The binder covered a surface of the bacterial anti-ECF sigma factor ChrR where strands bearing hydrophobic side chains met loops rich in polar and acidic residues.

Target sequence: MTEIVWKRLEDVTPQYVTEGISVCLLWQGKSNSQAMVVEIAPGAKWNGIDSHDDNSEEIFVISGIFNDGLRDYPAGTFIHHPIGSSHIPQSMTGCKLFIFYPAKLSK

Starting antibody Fv: VH: QVQLVESGGGVVRPGRSLRLSCAASGFTFSSYDMNWVRQAPGKGLEWVAYIFAKGGTSYYRDSVKGRFTISRDDSKNTLYLQMNSLRTEDTAVYYCARMYGGTTLADWYDNYVDVWGLGTTVTVSS VL: DIVMTQSPLSLSVTPGEPASISCRSSQSSGDNGILLFVDWYLQKPGHSPQLLIYLTSKRYSGVPDRFSGSGSGTEYTLKISRVEAEDVGVYYCMQELNPRLTFGQGTKLEIK

Residues were numbered sequentially along each chain. All structures were computed, and every binding outcome was a prediction from the modelled interface rather than a measurement.

## Step 1

Predicted binding deteriorated sharply from the start after heavy-chain Thr57Met and Leu105Tyr. Thr57 had hydrogen-bonded to target Glu19, while Leu105 had rested against target Trp46 and bonded through its backbone to Asp50. The variant could not be placed reliably, leaving its contacts unknown.

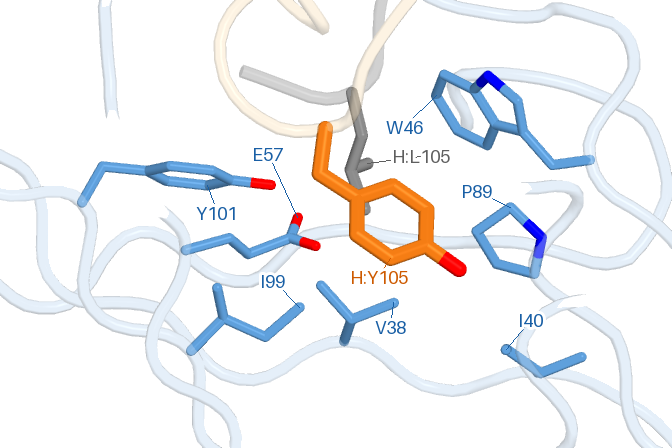
Heavy-chain Leu105Tyr near target Trp46 and Tyr101, with the old side chain gray, the new one orange and target residues blue. In every panel, a dashed line is a polar contact in that particular model; the discussion ignores those that don't recur across predictions.

## Step 2

With heavy-chain Leu105Asn and light-chain Gly33Asn, the modelled interface was plausibly far less stable. No dependable pose emerged. Gly33 had only grazed the target, so putting a polar amide beside target Trp46 seemed the likelier cause.

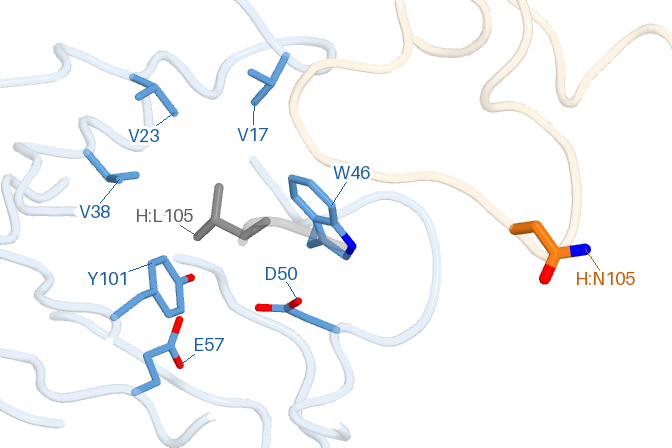
Heavy-chain Leu105Asn laid onto the earlier pose, near target Trp46 and Asp50.

## Step 3

The binder bearing heavy-chain Phe52Val and Trp108Leu was predicted to stick far worse than the running best. Phe52 had contacted target Tyr16 and Thr18. Trp108 had spanned target Gln15, Val17, Val23, Leu25 and Met36 and hydrogen-bonded to Gln34. The new pose was uncertain, but leucine offered neither the indole's breadth nor its hydrogen-bond donor.

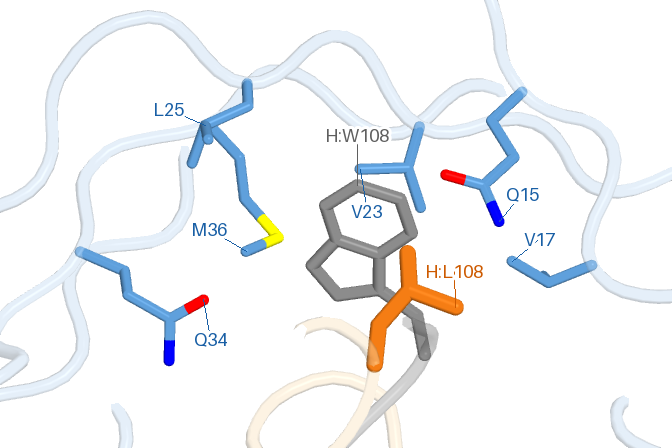
Heavy-chain Trp108Leu among target Val17, Leu25, Gln34 and Met36.

## Step 4

Computed binding fell steeply after heavy-chain Lys54Glu and Trp108Ile. Lys54 had touched and hydrogen-bonded to target Asn47. No trustworthy pose resulted, and isoleucine, like leucine, was probably too small to replace tryptophan.

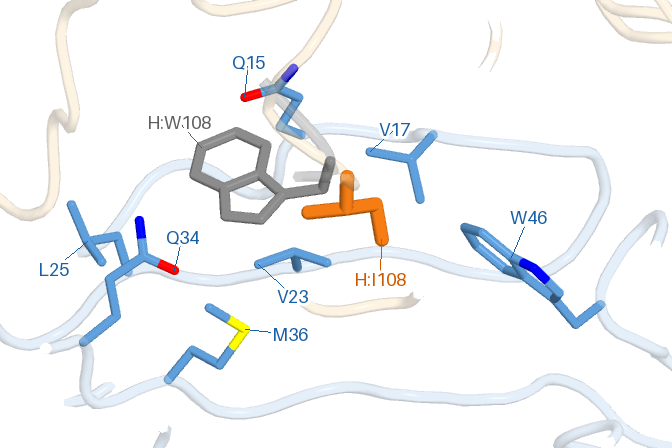
Heavy-chain Trp108Ile among target Val17, Val23 and Leu25.

## Step 5

After heavy-chain Phe52Arg and Lys54Gln, the predicted interface was plausibly as stable as before. Arg52 stayed against target Thr18 and hydrogen-bonded to the Tyr16 backbone. Gln54 touched target Asn47 without bonding to it, and heavy-chain Thr57 lost its backbone bond to target Glu19. Gains and losses apparently balanced, and the start was retained.

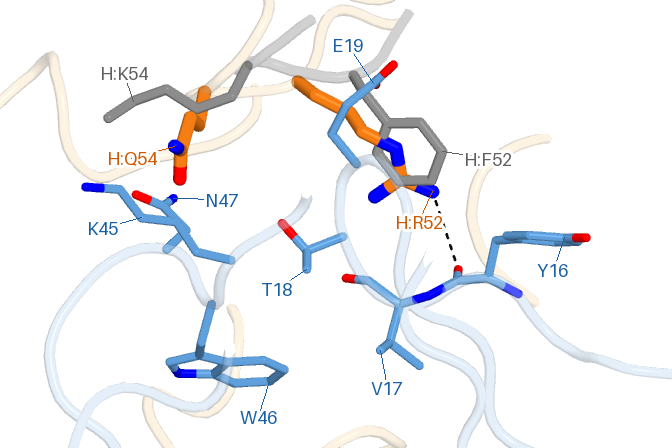
Heavy-chain Phe52Arg and Lys54Gln beside target Tyr16, Thr18 and Asn47.

## Step 6

With heavy-chain Lys54Tyr and Gly55Asn, the binder was expected to hold far worse than the running best. Tyr54 met target Asn47 without lysine's hydrogen bond, and position 55 remained peripheral. Heavy-chain Phe52 left target Tyr16, and heavy-chain Thr57 lost its backbone bond to target Glu19. Similar losses had been tolerated in step 5, so the contacts did not explain so large a drop.

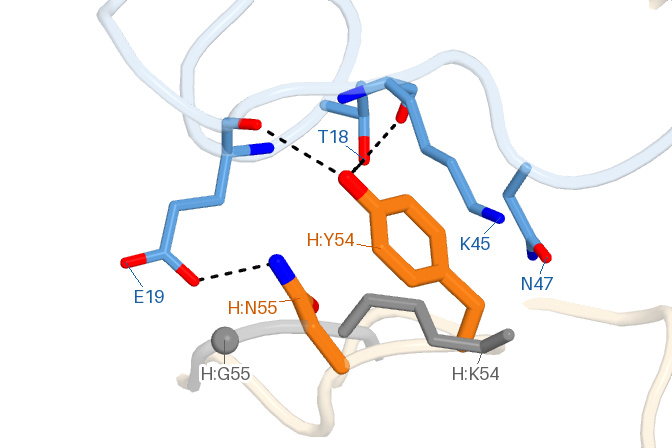
Heavy-chain Lys54Tyr and Gly55Asn beside target Glu19 and Asn47.

## Step 7

Modelled binding deteriorated greatly after heavy-chain Thr104Lys and Leu105Pro. Thr104 had made only glancing contacts, and the variant's placement was doubtful. Proline, rigid and lacking an amide hydrogen, may have disrupted the backbone bond to target Asp50.

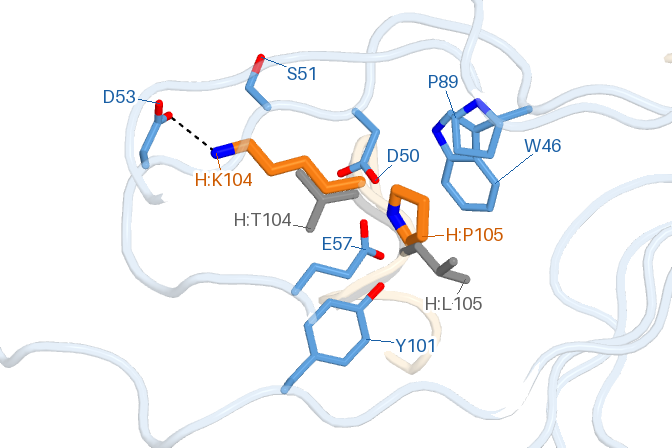
Heavy-chain Thr104Lys and Leu105Pro near target Trp46, Asp50 and Asp53.

## Step 8

Heavy-chain Leu105Asp with light-chain Asn32Lys gave an interface predicted to be much less stable. Light-chain Asn32 had only brushed target Asp11, Val12 and Thr13. No credible pose was found, but a carboxylate at 105 would be poorly suited to target Trp46 and Asp50.

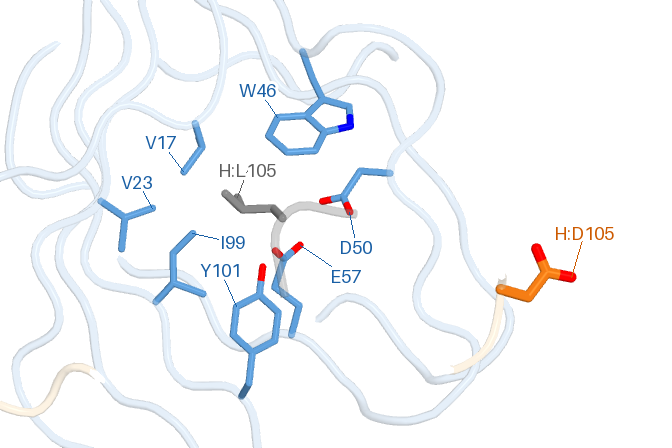
Heavy-chain Leu105Asp laid onto the earlier pose, near target Trp46, Asp50 and Glu57.

## Step 9

The binder carrying heavy-chain Lys54Arg and Trp108Gly was predicted to adhere far worse than the running best. Its pose was unresolved. Arginine preserved the charge at 54, whereas glycine removed the whole indole, probably the greater loss.

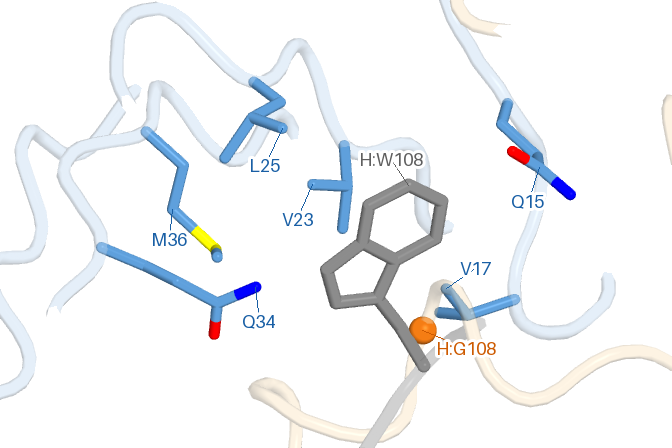
Heavy-chain Trp108Gly among target Val23, Leu25 and Met36.

## Step 10

Predicted binding remained comparable after heavy-chain Tyr109His and light-chain Leu97Val. Both residues at 109 merely skimmed the target, and valine preserved leucine's contact with target Gln15, which probably explained the tolerance. The start remained the running best.

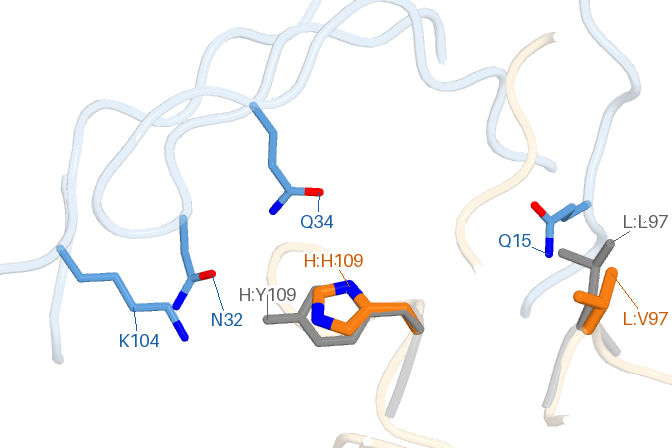
Heavy-chain Tyr109His and light-chain Leu97Val near target Gln15 and Gln34.

## Step 11

After heavy-chain Thr104Lys and Ala106Glu, the modelled interface was plausibly more stable, and both replacements were carried forward. Where threonine had hardly reached, the long, cationic Lys104 lay against target Ser51 and formed salt bridges with Asp53 and Asp54. Glu106 kept alanine's backbone bond to target Gln34 and its packing against Tyr101. It added a backbone bond to target Tyr101 and a hydrogen bond to Asn55. Together these gains apparently outweighed its closeness to the like-charged target Asp54. The result also implicated proline, rather than lysine, in step 7.

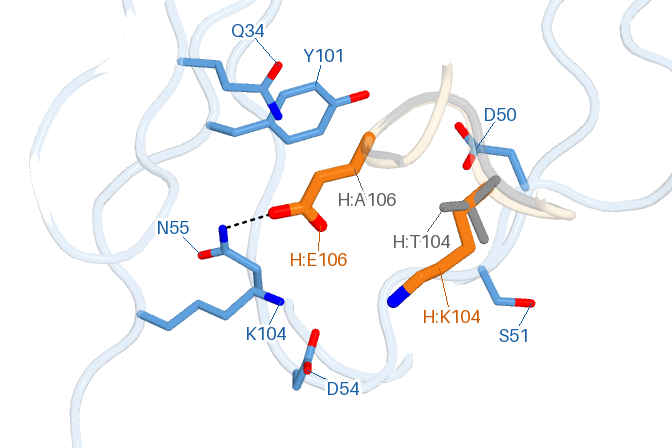
Heavy-chain Thr104Lys and Ala106Glu near target Asp54, Asn55 and Tyr101.

## Step 12

With heavy-chain Phe52Arg and Trp108Gly, the binder was expected to stick far worse than the new running best. No reliable pose was obtained. Since Arg52 had been tolerated in step 5, loss of tryptophan from the hydrophobic strands was the likelier cause.

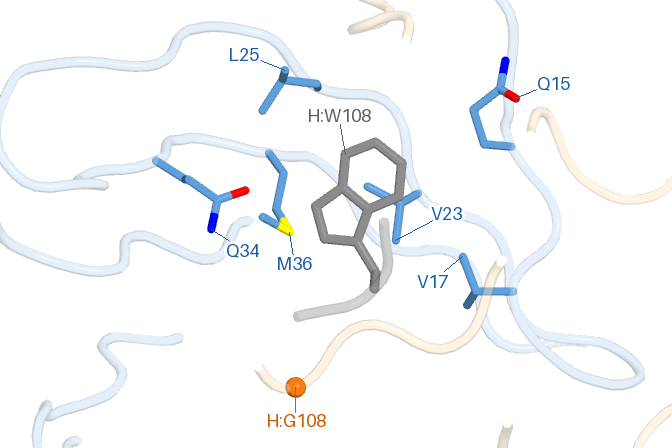
Heavy-chain Trp108Gly laid onto the earlier pose, near target Val17, Leu25 and Gln34.

## Step 13

Computed binding deteriorated severely after heavy-chain Ser31Pro and Leu105Asn. The backbone of Ser31 had bonded to target Asn47. The variant's pose was uncertain, and either proline or the loss of leucine's packing could have been responsible.

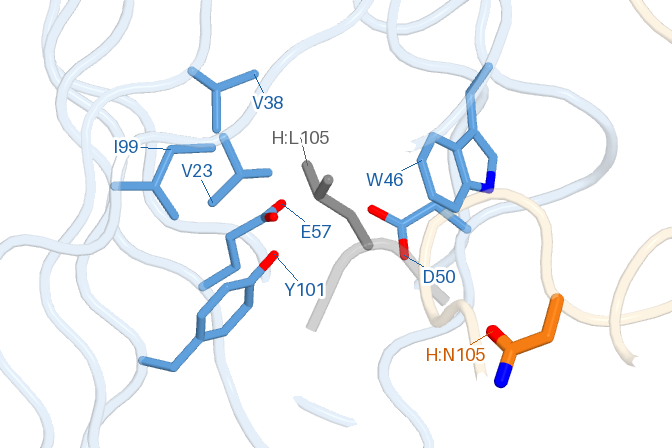
Heavy-chain Leu105Asn laid onto the earlier pose, near target Val38, Trp46 and Asp50.

## Step 14

Heavy-chain Gly102Tyr with light-chain Leu35Ser left the predicted interface plausibly less stable. Unlike glycine, Tyr102 pressed against target Val17 and Trp46 and bonded to the Val17 backbone, while heavy-chain Leu105 reached target Val38. However, Ser35 gave up leucine's contact with target Leu25, and light-chain Asn32 lost its backbone bond to target Thr13. The light-chain losses may have dominated.

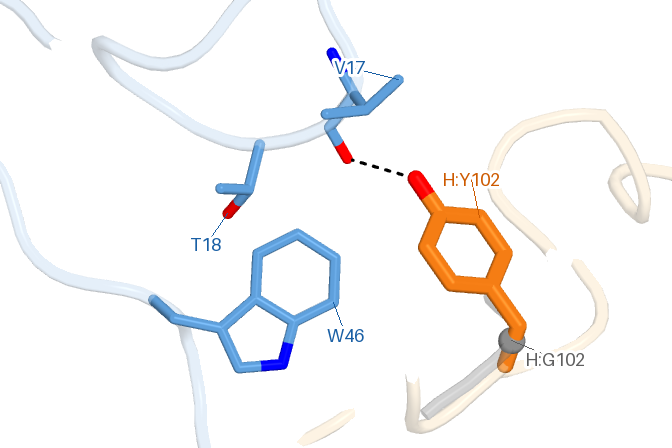
Heavy-chain Gly102Tyr beside target Val17, Thr18 and Trp46.

## Step 15

The binder bearing heavy-chain Gly102Ser and Asn111Arg was predicted to stick far better than the running best, and replaced it. Asn111 had made no lasting contact, whereas the longer arginine hydrogen-bonded to the backbone of target Val17. Ser102, like glycine, only grazed target Trp46. The new bond probably contributed, although neither replacement was tested alone.

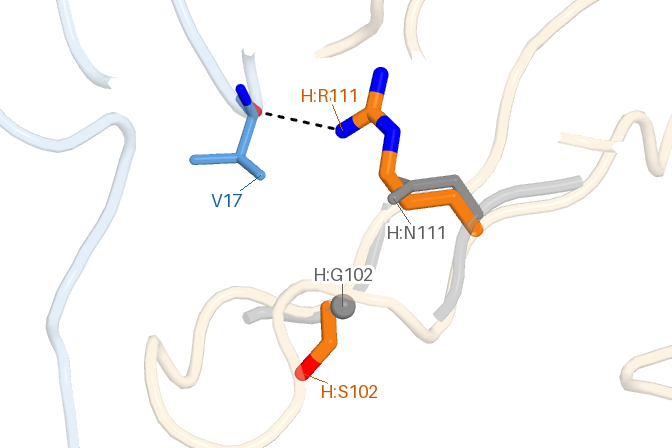
Heavy-chain Gly102Ser and Asn111Arg with target Val17.

## Step 16

Modelled binding dropped sharply after heavy-chain Lys104His and Trp108Gly. The variant could not be positioned with confidence. It lacked the tryptophan, and a largely neutral histidine was unlikely to preserve lysine's salt bridge with target Asp54.

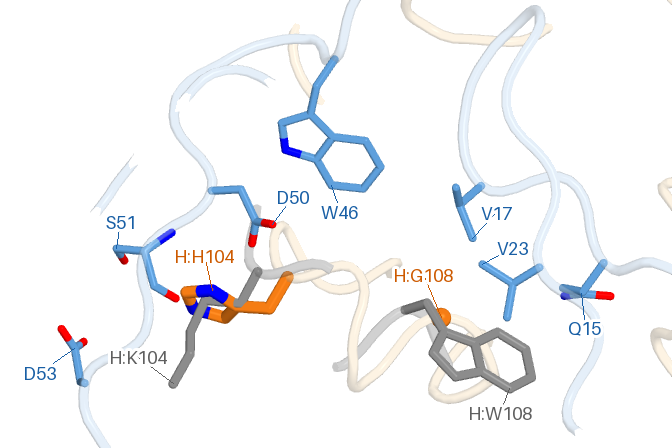
Heavy-chain Lys104His and Trp108Gly near target Val17, Val23 and Asp53.

## Step 17

After heavy-chain Gly56Lys and light-chain Pro99Met, the computed interface was plausibly more stable, and both were kept. Lys56 made a backbone hydrogen bond to target Glu19, which glycine had scarcely touched. The flexible, nonpolar Met99 settled against target Tyr16 and Val17, where proline had made no steady contact. Heavy-chain Thr57 and light-chain Ile34 gained packing against target Glu19 and Thr13, respectively, while heavy-chain Phe52 left target Tyr16. The contributions of the two replacements could not be separated.

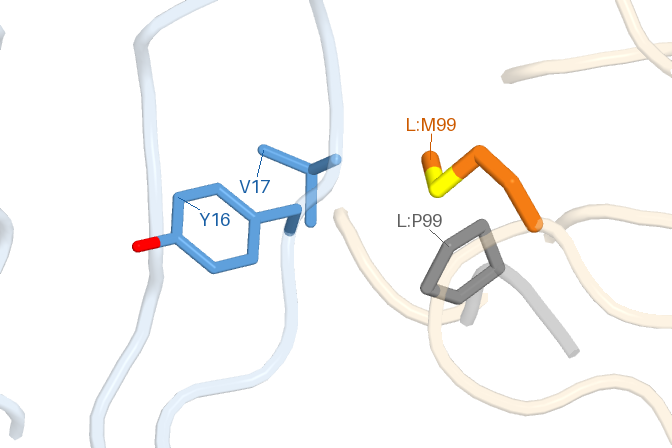
Light-chain Pro99Met beside target Tyr16 and Val17.

## The final design and the target's preferences

The step 17 design was the best overall, with predicted binding far better than the start. It carried heavy-chain Gly56Lys, Gly102Ser, Thr104Lys, Ala106Glu and Asn111Arg, and light-chain Pro99Met.

Final sequence: VH: QVQLVESGGGVVRPGRSLRLSCAASGFTFSSYDMNWVRQAPGKGLEWVAYIFAKGKTSYYRDSVKGRFTISRDDSKNTLYLQMNSLRTEDTAVYYCARMYGSTKLEDWYDRYVDVWGLGTTVTVSS VL: DIVMTQSPLSLSVTPGEPASISCRSSQSSGDNGILLFVDWYLQKPGHSPQLLIYLTSKRYSGVPDRFSGSGSGTEYTLKISRVEAEDVGVYYCMQELNMRLTFGQGTKLEIK

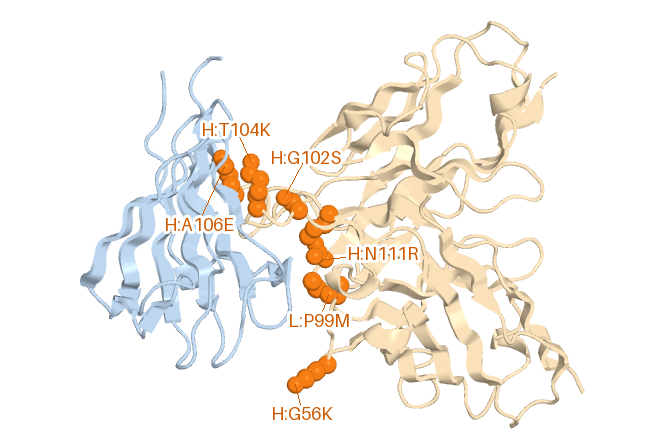
The final complex, with the target pale blue, the binder pale orange and side chains differing from the start as orange spheres.

The predictions favored a core in the third heavy-chain hypervariable loop: broad, aromatic Trp108 over the target's hydrophobic strands, and aliphatic Leu105 against target Trp46. Around it they favored, always as paired replacements, a cation at heavy-chain 104 facing target Asp54, a hydrogen-bond acceptor at heavy-chain 106 for target Asn55, a long donor at heavy-chain 111 for the target Val17 backbone, and a flexible hydrophobic residue at light-chain 99. Heavy-chain 56 and 57 held target Glu19 through hydrogen bonds, while heavy-chain 52, 54 and 109 and light-chain 97 tolerated some variation.

Although no replacement was examined alone, the predictions consistently disfavored shrinking heavy-chain Trp108 or exchanging heavy-chain Leu105 for tyrosine, proline, asparagine or aspartate. More tentatively, they argued against a small polar residue at light-chain 35 and against pairing heavy-chain Tyr54 with Asn55.